# Mutating an antibody Fv against a DUF2256 protein

The only tryptophan in the DUF2256 domain-containing protein of Collinsella aerofaciens sits at the end of a helix lined with acidic side chains. That helix, its neighbor and the short C-terminal tail form the site for an antibody Fv.

Target sequence: MIEKRCLYCGKKYLAKTKRSRFCSDRCRVNANREMIVVSKAPNTITVDTIAKSAVIMRGDAAFFDAAAQRGPVKYRKACRDISETVIEKLAEWGL

Starting Fv: VH: EVKLEESGGGLVQPGGSMKLSCVASRFNISNERMNWVRQSPEKGLEWVAQISDQSLNYATHYAESVKGRFTISRDDSKSSVYLQMNNLRAEDTGIYYCTGGLRMNWGQGTLVTVSA VL: DIVMTQAAPSVPVTPGESVSISCRSSKSVKTKLGYDMLYWFLQRPGQSPQLLIYRASNRNSGVPDRFSGSGSGTAFTLRISRVEAEDVGVYYCMQKGPSPWTFGAGTKLELK

The two are predicted to dock like this:
């Protein structure tokens, strides 16, 4: 069993193989349904790419939100702006 | 100071055409969804049109009331957003605002009056 | 389209009082990742709207702490404590989730 992060919801889970990408069939099906075509052919973003991007961006939003609240006072505004930018981009993508 | 400036409004007869411009200063619009929102006494604030950035292939969206008559466009090299309005109707009368960005910056608005 | 409803078209207030303004949405404005995309604006007479509260509860820079937002999903409240004369104007809620963006009809704050 290998500890991994779900590419859709971002939660840690135990996987049977290194190729596992989702913590559940529900997350896999939801990721597939929510695929967004963000470019013209030939640049179609796949379900797997969207799920990886969402996990990274959710992590960044949470990290910079925490830094905006509890980090050095000098940088709190910048950290807030970064977190909000990420959140709004995720919302634009339907996530 | 971030500034959005709308221009191009005025008086026009029903069936006429008009092009609105919005120029941003101290605000990089290239990564932002940009919008036109209008305001009238009858309908209040009403979203009109949106144009996405490159991440969504500059996709455009329109309110049903203006679909087929209005065209939103952008020129990121000029920090500008445009609204081409054709076949104007009395109900298109209102103050047209350009808005977008993280802080939802609004311009001062430009008045469009459609009247015989 | 998500309909935004502000039930009160106006609220009379005496300076120094506290007031709450309600906004309801016809569908949840919460994203799949749990963010409430609900925004509050103030439009003072003769001015364009200005952002007060982003994502339901967060004050925009320069907004006094007597303004606070609360709520989640479909029901939201803007609270103004110790109302001042400069707070006069129309307060709008707006959802910034799915297109089209939609606005409430506004609630006018008037001094008695």
């Amino acid at each position: 069993m290998i500890e991994k992060r779900c590419l859709y919801c971002g939660k840690k889970y135990l996987a049977k193989t290194k190729r596992s990408r989702f913590c559940s069939d529900r997350c896999r099906v939801n990721a597939n349904r929510e695929m967004i075509v963000v470019s013209k052919a030939p640049n179609t973003i796949t379900v797997d790419t969207i799920a990886k991007s969402a996990v990274i961006m959710r992590g960044d939003a949470a990290f910079f939100d925490a830094a905006a609240q509890r980090g050095p006072v000098k940088y709190r505004k910048a950290c807030r702006d970064i977190s909000e930018t990420v959140i709004e981009k995720l919302a634009e993508w339907g996530l | 100071e971030v500034k959005l400036e709308e221009s191009g409004g005025g008086l026009v007869q029903p069936g006429g055409s008009m092009k609105l411009s919005c120029v941003a200063s101290r605000f990089n619009i290239s990564n932002e969804r940009m919008n036109w929102v209008r305001q009238s006494p009858e309908k209040g604030l009403e979203w009109v049109a949106q144009i996405s950035d490159q991440s969504l292939n500059y996709a455009t969206h329109y309110a049903e009331s203006v679909k087929g008559r209005f065209t939103i466009s952008r020129d990121d090299s000029k920090s500008s957003v445009y609204l081409q309005m054709n076949n104007l109707r009395a109900e298109d009368t209102g103050i047209y605002y350009c808005t977008g960005g993280l802080r939802m910056n609004w311009g001062q608005g430009t008045l469009v009056t459609v009247s015989a | 389209d998500i309909v935004m409803t502000q039930a009160a078209p106006s609220v009379p207030v005496t300076p120094g009082e506290s007031v709450s303004i309600s906004c309801r949405s016809s569908k949840s404005v919460k994203t799949k990742l749990g963010y409430d995309m609900l925004y509050w604006f103030l439009q003072r007479p003769g001015q364009s709207p200005q952002l007060l509260i982003y994502r339901a509860s967060n004050r925009n820079s320069g907004v006094p702490d007597r303004f606070s937002g609360s709520g989640s999903g479909t029901a939201f409240t803007l609270r103004i404590s110790r109302v001042e004369a400069e707070d006069v104007g129309v307060y709008y809620c707006m959802q910034k989730g799915p297109s089209p963006w939609t606005f409430g009809a506004g609630t006018k704050l008037e001094l008695k």

Every structure and change in binding described here is computed, and none has been checked by measurement. Numbering runs sequentially along each chain. Antibody residues are marked heavy-chain or light-chain, and their contact partners belong to the target.

At the start, heavy-chain Arg33 and Arg103 form salt bridges with Glu92 and Asp81, and light-chain Arg55 and Lys96 with Glu84 and Glu88. Each mutant is built from the best design so far and compared with it.

## Heavy-chain serine 55 to alanine, light-chain tyrosine 35 to arginine

By the model's reckoning, this double mutant is a weaker binder than the starting design. Heavy-chain Ser55 in CDR-H2 hydrogen-bonds to Lys89 and touches Trp93, while light-chain Tyr35 in CDR-L1 rests against Ile87. Alanine has no hydroxyl, and arginine brings charge to a hydrophobic contact. Either could hurt, but the mutant's position is too uncertain to tell. Both mutations are dropped.

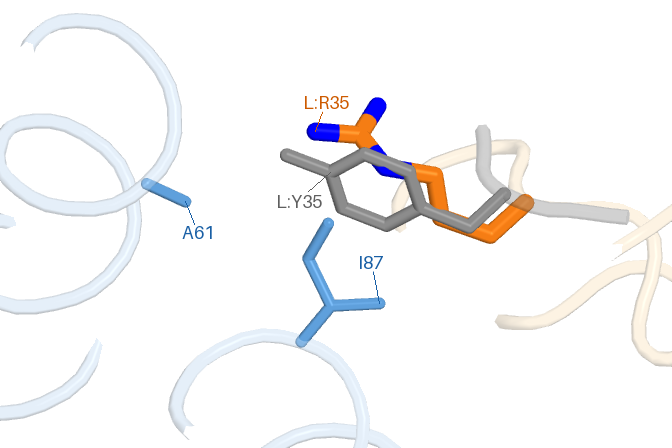
Light-chain tyrosine 35 to arginine, overlaid on the earlier pose near Ala61 and Ile87, with the old side chain gray, the new one orange and target residues blue. These views use one predicted model apiece and draw its polar contacts as dashes; only those that persist from model to model count as bonds in the text.

## Heavy-chain leucine 102 to proline

In a word, the prediction for proline here is "better". This CDR-H3 leucine lies against Asp81, Glu84 and Glu88, whereas proline touches only Asp81. Elsewhere, heavy-chain Glu32 gains a hydrogen bond to Thr85, and heavy-chain Arg33 settles against Glu88. A compact, rigid residue may let neighboring loops fit the acidic helix more closely. The proline is kept.

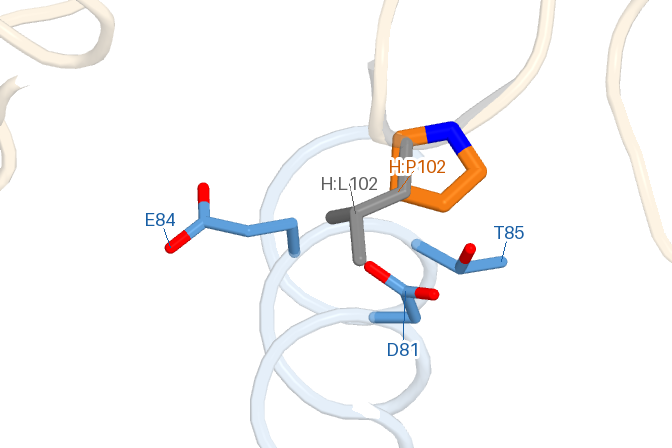
Heavy-chain leucine 102 to proline beside Asp81, Glu84 and Thr85, with the old binder overlaid on the new pose.

## Heavy-chain arginine 33 to glutamine and leucine 56 to glutamine, light-chain lysine 32 to leucine

With these three mutations, the predicted hold on the target loosens sharply. Beforehand, heavy-chain Arg33 in CDR-H1 bridges to Glu88 and Glu92, heavy-chain Leu56 meets Lys89 and Trp93, and light-chain Lys32 touches Leu95. The mutant cannot be placed reliably. Losing a positive charge that faces glutamates is a plausible cause, though it is not isolated. None is kept.

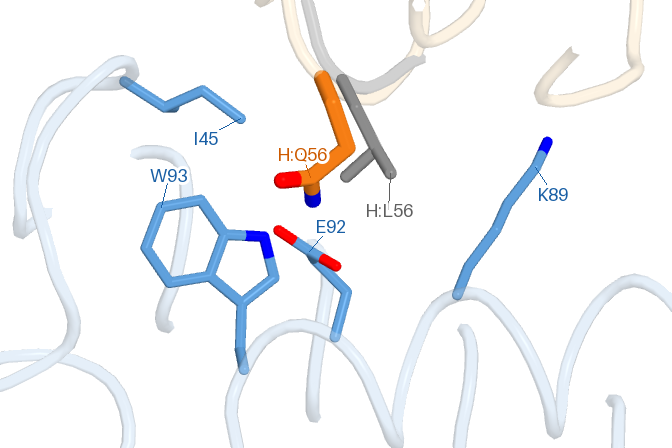
Heavy-chain leucine 56 to glutamine, overlaid on the earlier pose near Lys89, Glu92 and Trp93.

## Light-chain lysine 96 to tyrosine

Should tyrosine be adopted, the target is expected to be held about equally tightly. The CDR-L3 lysine both lies against Glu88 and pairs with its charge; tyrosine preserves only the close contact. Meanwhile, light-chain Arg55 gains a salt bridge to Asp65, and light-chain Asn60 a hydrogen bond to Arg80, perhaps offsetting the loss. Lysine stays.

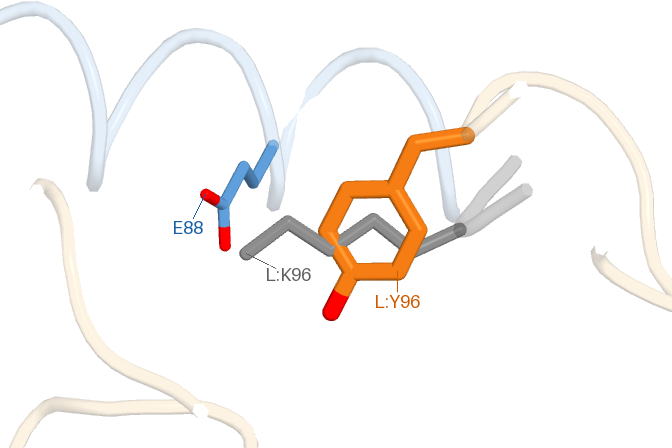
Light-chain lysine 96 to tyrosine beside Glu88.

## Heavy-chain glutamate 32 to glutamine, light-chain leucine 33 to phenylalanine

Introduce this pair and you get a large predicted improvement in binding. Heavy-chain Gln32 retains the hydrogen bond to Thr85 while removing a negative charge near the acidic helix. Light-chain Phe33 in CDR-L1 keeps leucine's contacts with Arg58 and Leu95, including the backbone hydrogen bond to Leu95, and also reaches Ala54 and Leu90.

The larger ring probably fills this mostly hydrophobic pocket better, but credit cannot be divided between the mutations. Both carry forward.

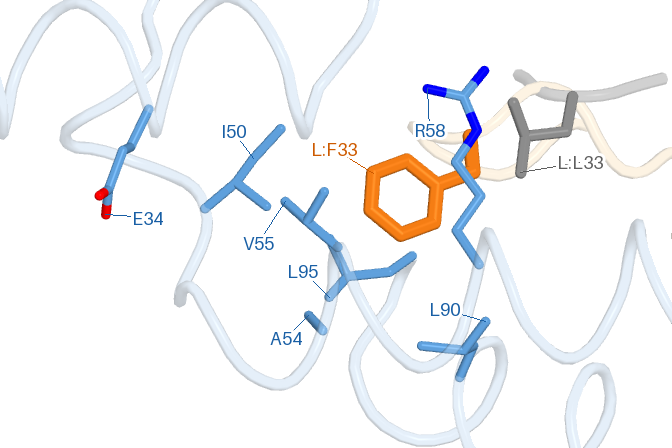
Light-chain leucine 33 to phenylalanine among Ala54, Arg58, Leu90 and Leu95.

## Heavy-chain glutamine 54 to alanine and methionine 104 to serine, light-chain proline 98 to glutamate

This triple mutant is predicted to outperform the best design so far. The positions lie in CDR-H2, CDR-H3 and CDR-L3, and none contacts the target consistently, before or after. Elsewhere, heavy-chain Leu56 gains contact with Glu92 and light-chain Arg55 bridges to Asp65, while CDR-L1 loses hydrogen bonds to the target's tail. The benefit may come indirectly through loop shape; the contacts do not settle it. All three are kept.

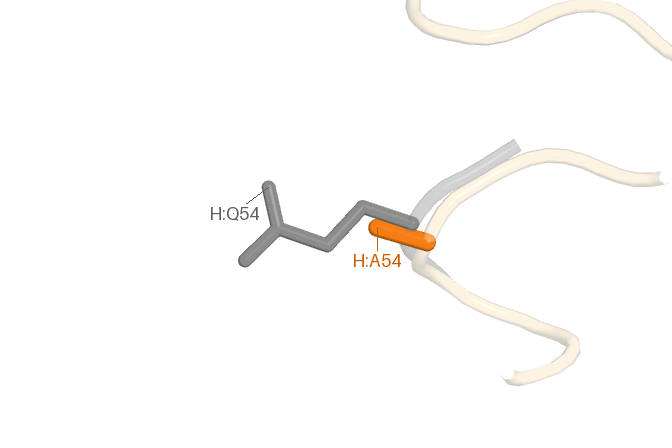
Heavy-chain glutamine 54 to alanine, with the old binder overlaid on the new pose and no target residue close enough to draw.

## Light-chain tryptophan 101 to asparagine

As modelled, the asparagine mutant binds about as well as the best design so far. This CDR-L3 tryptophan only grazes Glu88, and asparagine makes no lasting contact, so the large ring seems to contribute little at the interface. The mutation is not adopted.

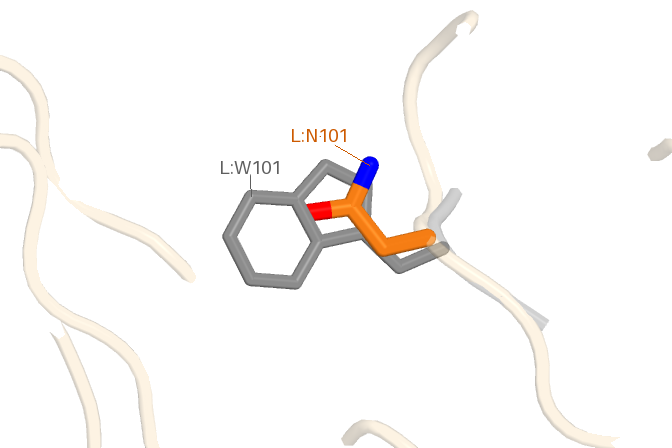
Light-chain tryptophan 101 to asparagine, with the old binder overlaid on the new pose and no target residue within drawing range.

## Heavy-chain leucine 56 to isoleucine and arginine 103 to tryptophan, light-chain tyrosine 54 to glutamate

The one-word forecast for this set is "worse". Heavy-chain Ile56 only brushes Glu92, where leucine meets both Glu92 and Trp93. Heavy-chain Trp103 gives up the salt bridge to Asp81. In the framework, light-chain Glu54 keeps tyrosine's contacts with Arg80 and Glu84 and pairs with Arg80, but sits near the like charges of Asp81 and Glu84.

The antibody shifts, and making it more negative probably suits this surface poorly. The set is discarded.

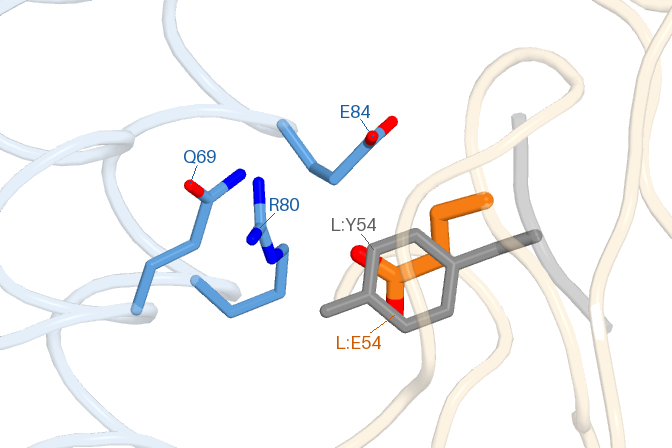
Light-chain tyrosine 54 to glutamate near Gln69, Arg80 and Glu84.

## Heavy-chain leucine 56 to proline, light-chain proline 100 to glutamine

With these two mutations, the computed grip loosens. Heavy-chain Pro56 loses leucine's contacts with Glu92 and Trp93, while light-chain position 100 in CDR-L3 has no stable contact in either form. The antibody moves: heavy-chain Arg103 reaches Glu88, but hydrogen bonds to Thr85 and Lys89 disappear. Adding or removing a proline can reshape a loop, so either could be responsible. Neither is retained.

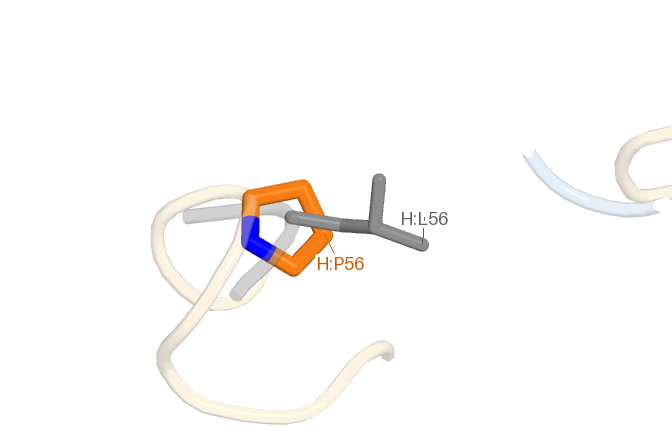
Heavy-chain leucine 56 to proline, with the old binder overlaid on the new pose and no target residue near enough to show.

## Light-chain lysine 96 to asparagine

Should asparagine be adopted, the target is predicted to be held far more weakly. It loses both the salt bridge and the close contact with Glu88, merely skimming Ala91. The pose changes, and the hydrogen bonds to Thr85 and Lys89 go. Since tyrosine is tolerated here in an earlier design, reaching Glu88 may matter more than charge alone. Lysine remains.

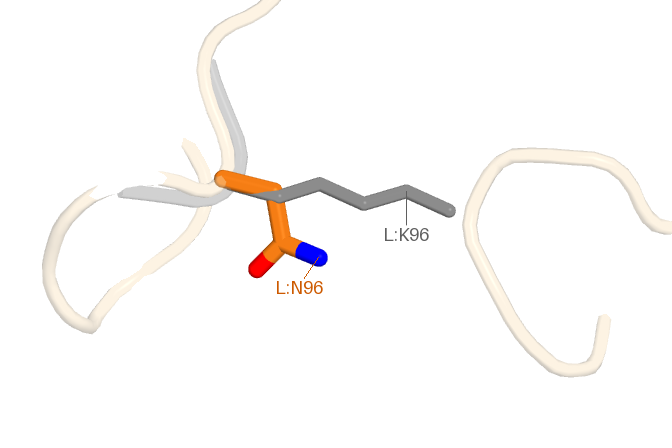
Light-chain lysine 96 to asparagine, with the old binder overlaid on the new pose and no target residue close enough to appear.

## Light-chain arginine 55 to lysine

Introduce lysine and the result is a steep predicted decline in binding. Like the CDR-L2 arginine, it bridges to Asp65 and Glu84 and lies against Glu84 and Ile87. Only the contact between light-chain Met37 and Glu88 is lost, which hardly explains so large a drop. Arginine's broad, flat guanidinium group may engage the acids better than lysine's amine. Arginine stays.

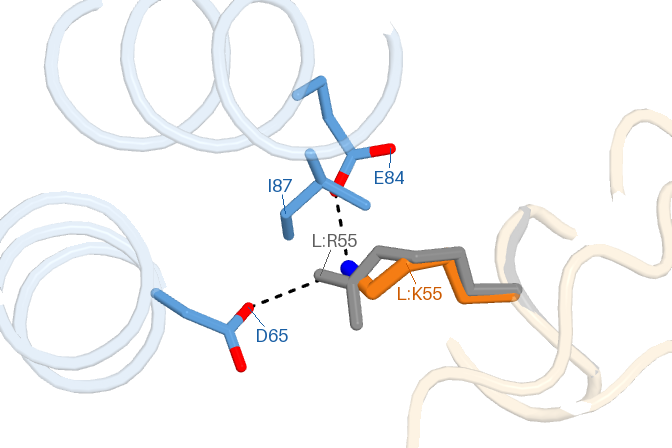
Light-chain arginine 55 to lysine among Asp65, Glu84 and Ile87, with the old binder overlaid on the new pose.

## Heavy-chain leucine 56 to proline, light-chain tryptophan 101 to asparagine

In the prediction, this pair roughly matches the best design so far. Heavy-chain Pro56 trades leucine's firmer contacts for glancing ones with Lys89, Glu92 and Trp93, and light-chain Asn101 no longer grazes Glu88. The hydrogen bond to Lys89 and the bridge from heavy-chain Arg33 to Glu88 also vanish.

Proline can evidently be tolerated here, so the earlier decline may owe something to light-chain Gln100. Neither mutation is taken forward.

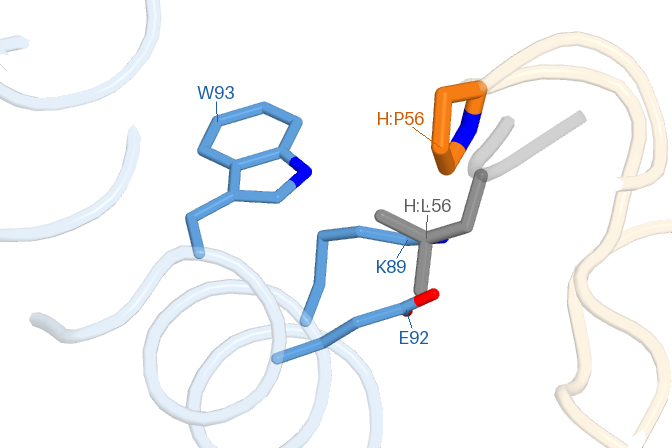
Heavy-chain leucine 56 to proline beside Lys89, Glu92 and Trp93.

## Heavy-chain arginine 103 to tryptophan

By the model's estimate, the tryptophan mutant is a weaker binder than the best design so far. The salt bridge to Asp81 gives way to a faint contact with Glu88, and heavy-chain Gln32 loses its hydrogen bond to Thr85. A bulky neutral ring seems a poor substitute for a positive charge here, which could also help explain the earlier triple mutant containing it. Arginine is retained.

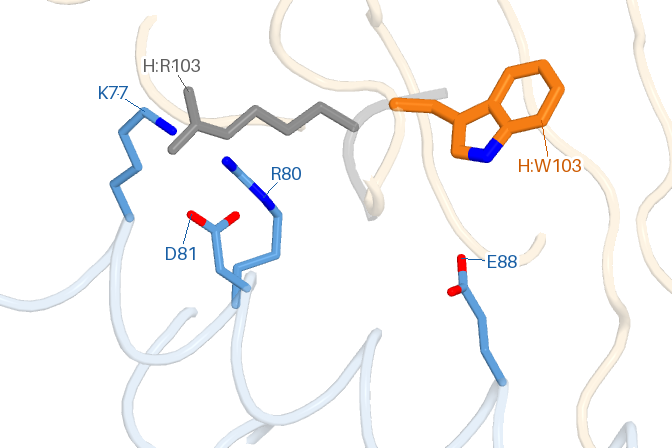
Heavy-chain arginine 103 to tryptophan near Lys77, Arg80, Asp81 and Glu88.

## Heavy-chain arginine 33 to glutamate, light-chain tyrosine 35 to asparagine and tyrosine 54 to glutamate

Summed up briefly, the prediction for this trio is "much worse". Heavy-chain Glu33 replaces salt bridges to Glu88 and Glu92 with a like charge beside Glu92. Light-chain Glu54 loses contact with Arg80 and sits near Glu84 and Glu88, while light-chain Asn35 still touches Ile87. The antibody shifts position. Charge repulsion is a likely cause, though no mutation can be singled out, and all are dropped.

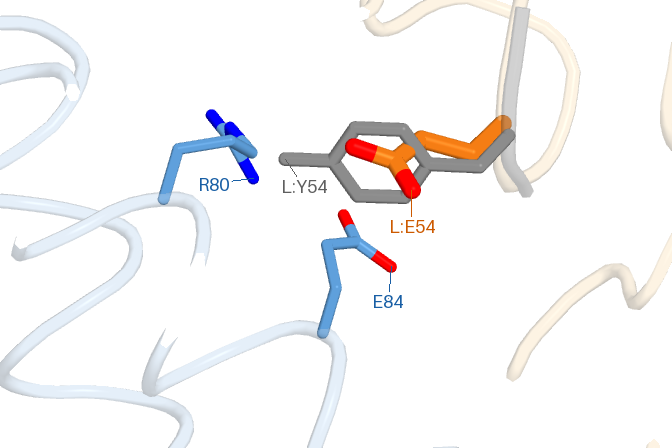
Light-chain tyrosine 54 to glutamate near Arg80 and Glu84, with the old binder overlaid on the new pose.

## Light-chain lysine 32 to tryptophan and lysine 96 to tyrosine

With both lysines replaced, the modelled hold slackens greatly. Light-chain Lys32 touches Leu95 and light-chain Lys96 pairs with Glu88, but the mutant has no dependable placement. Tyrosine alone is neutral in an earlier design, so suspicion falls on tryptophan crowding the target's tail, or on losing both charges together. Both lysines stay.

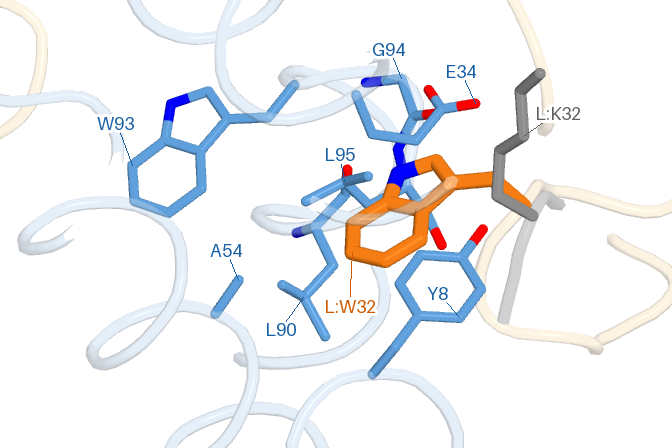
Light-chain lysine 32 to tryptophan, overlaid on the earlier pose near Glu34, Trp93, Gly94 and Leu95.

## Heavy-chain glutamine 32 to glutamate, arginine 33 to glutamine and proline 102 to leucine

Should these three be adopted, the target is expected to be held much more weakly. Heavy-chain Glu32 makes no hydrogen bond to Thr85, heavy-chain Gln33 touches Glu92 without arginine's salt bridges, and heavy-chain Leu102 meets Glu84 and Thr85 instead of Asp81. Undoing two accepted mutations while removing a positive charge offers several possible causes. None is kept.

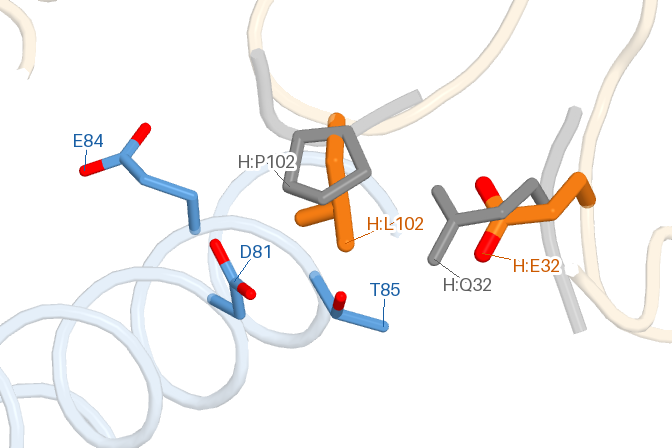
Heavy-chain proline 102 to leucine and glutamine 32 to glutamate near Asp81, Glu84 and Thr85.

## The resulting design

The best design overall carries heavy-chain Gln32, Ala54, Pro102 and Ser104 with light-chain Phe33 and Glu98. It is predicted to bind far better than the starting Fv, and its interface is modelled with confidence.

Final Fv: VH: EVKLEESGGGLVQPGGSMKLSCVASRFNISNQRMNWVRQSPEKGLEWVAQISDASLNYATHYAESVKGRFTISRDDSKSSVYLQMNNLRAEDTGIYYCTGGPRSNWGQGTLVTVSA VL: DIVMTQAAPSVPVTPGESVSISCRSSKSVKTKFGYDMLYWFLQRPGQSPQLLIYRASNRNSGVPDRFSGSGSGTAFTLRISRVEAEDVGVYYCMQKGESPWTFGAGTKLELK

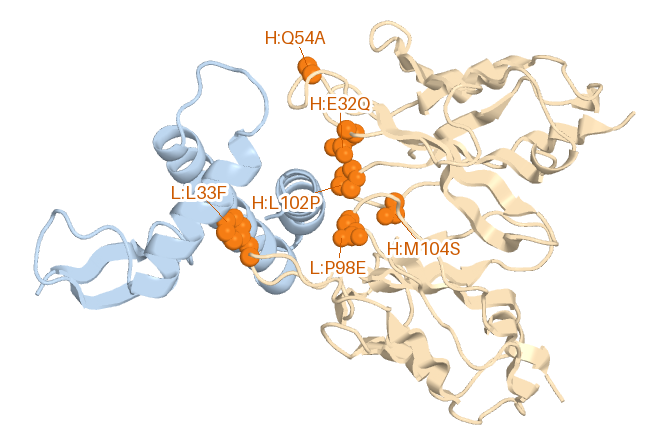
The whole final complex, with the target pale blue, the binder pale orange and side chains that differ from the start as orange spheres.

## What this target wants from a binder

The predictions favor long, positive side chains along the acidic face. Single mutations support light-chain Arg55 at Asp65 and Glu84, where even lysine falls well short, and heavy-chain Arg103 at Asp81. Light-chain position 96 seems to need enough reach to meet Glu88, as lysine or tyrosine has. Heavy-chain Arg33 at Glu88 and Glu92 also looks important, although it only ever changes alongside other residues.

Around these charges, the models favor compact proline at heavy-chain 102. As a pair, they also favor neutral glutamine at heavy-chain 32 facing Thr85 and phenylalanine at light-chain 33 against Arg58, Leu90 and Leu95. Heavy-chain 56 and light-chain 101 appear more forgiving, and positions without direct contact can still help.

The predictions argue against placing acidic residues directly opposite the acidic helix, shortening the side chain that meets Glu88, or assuming that a substitution is harmless because it preserves charge.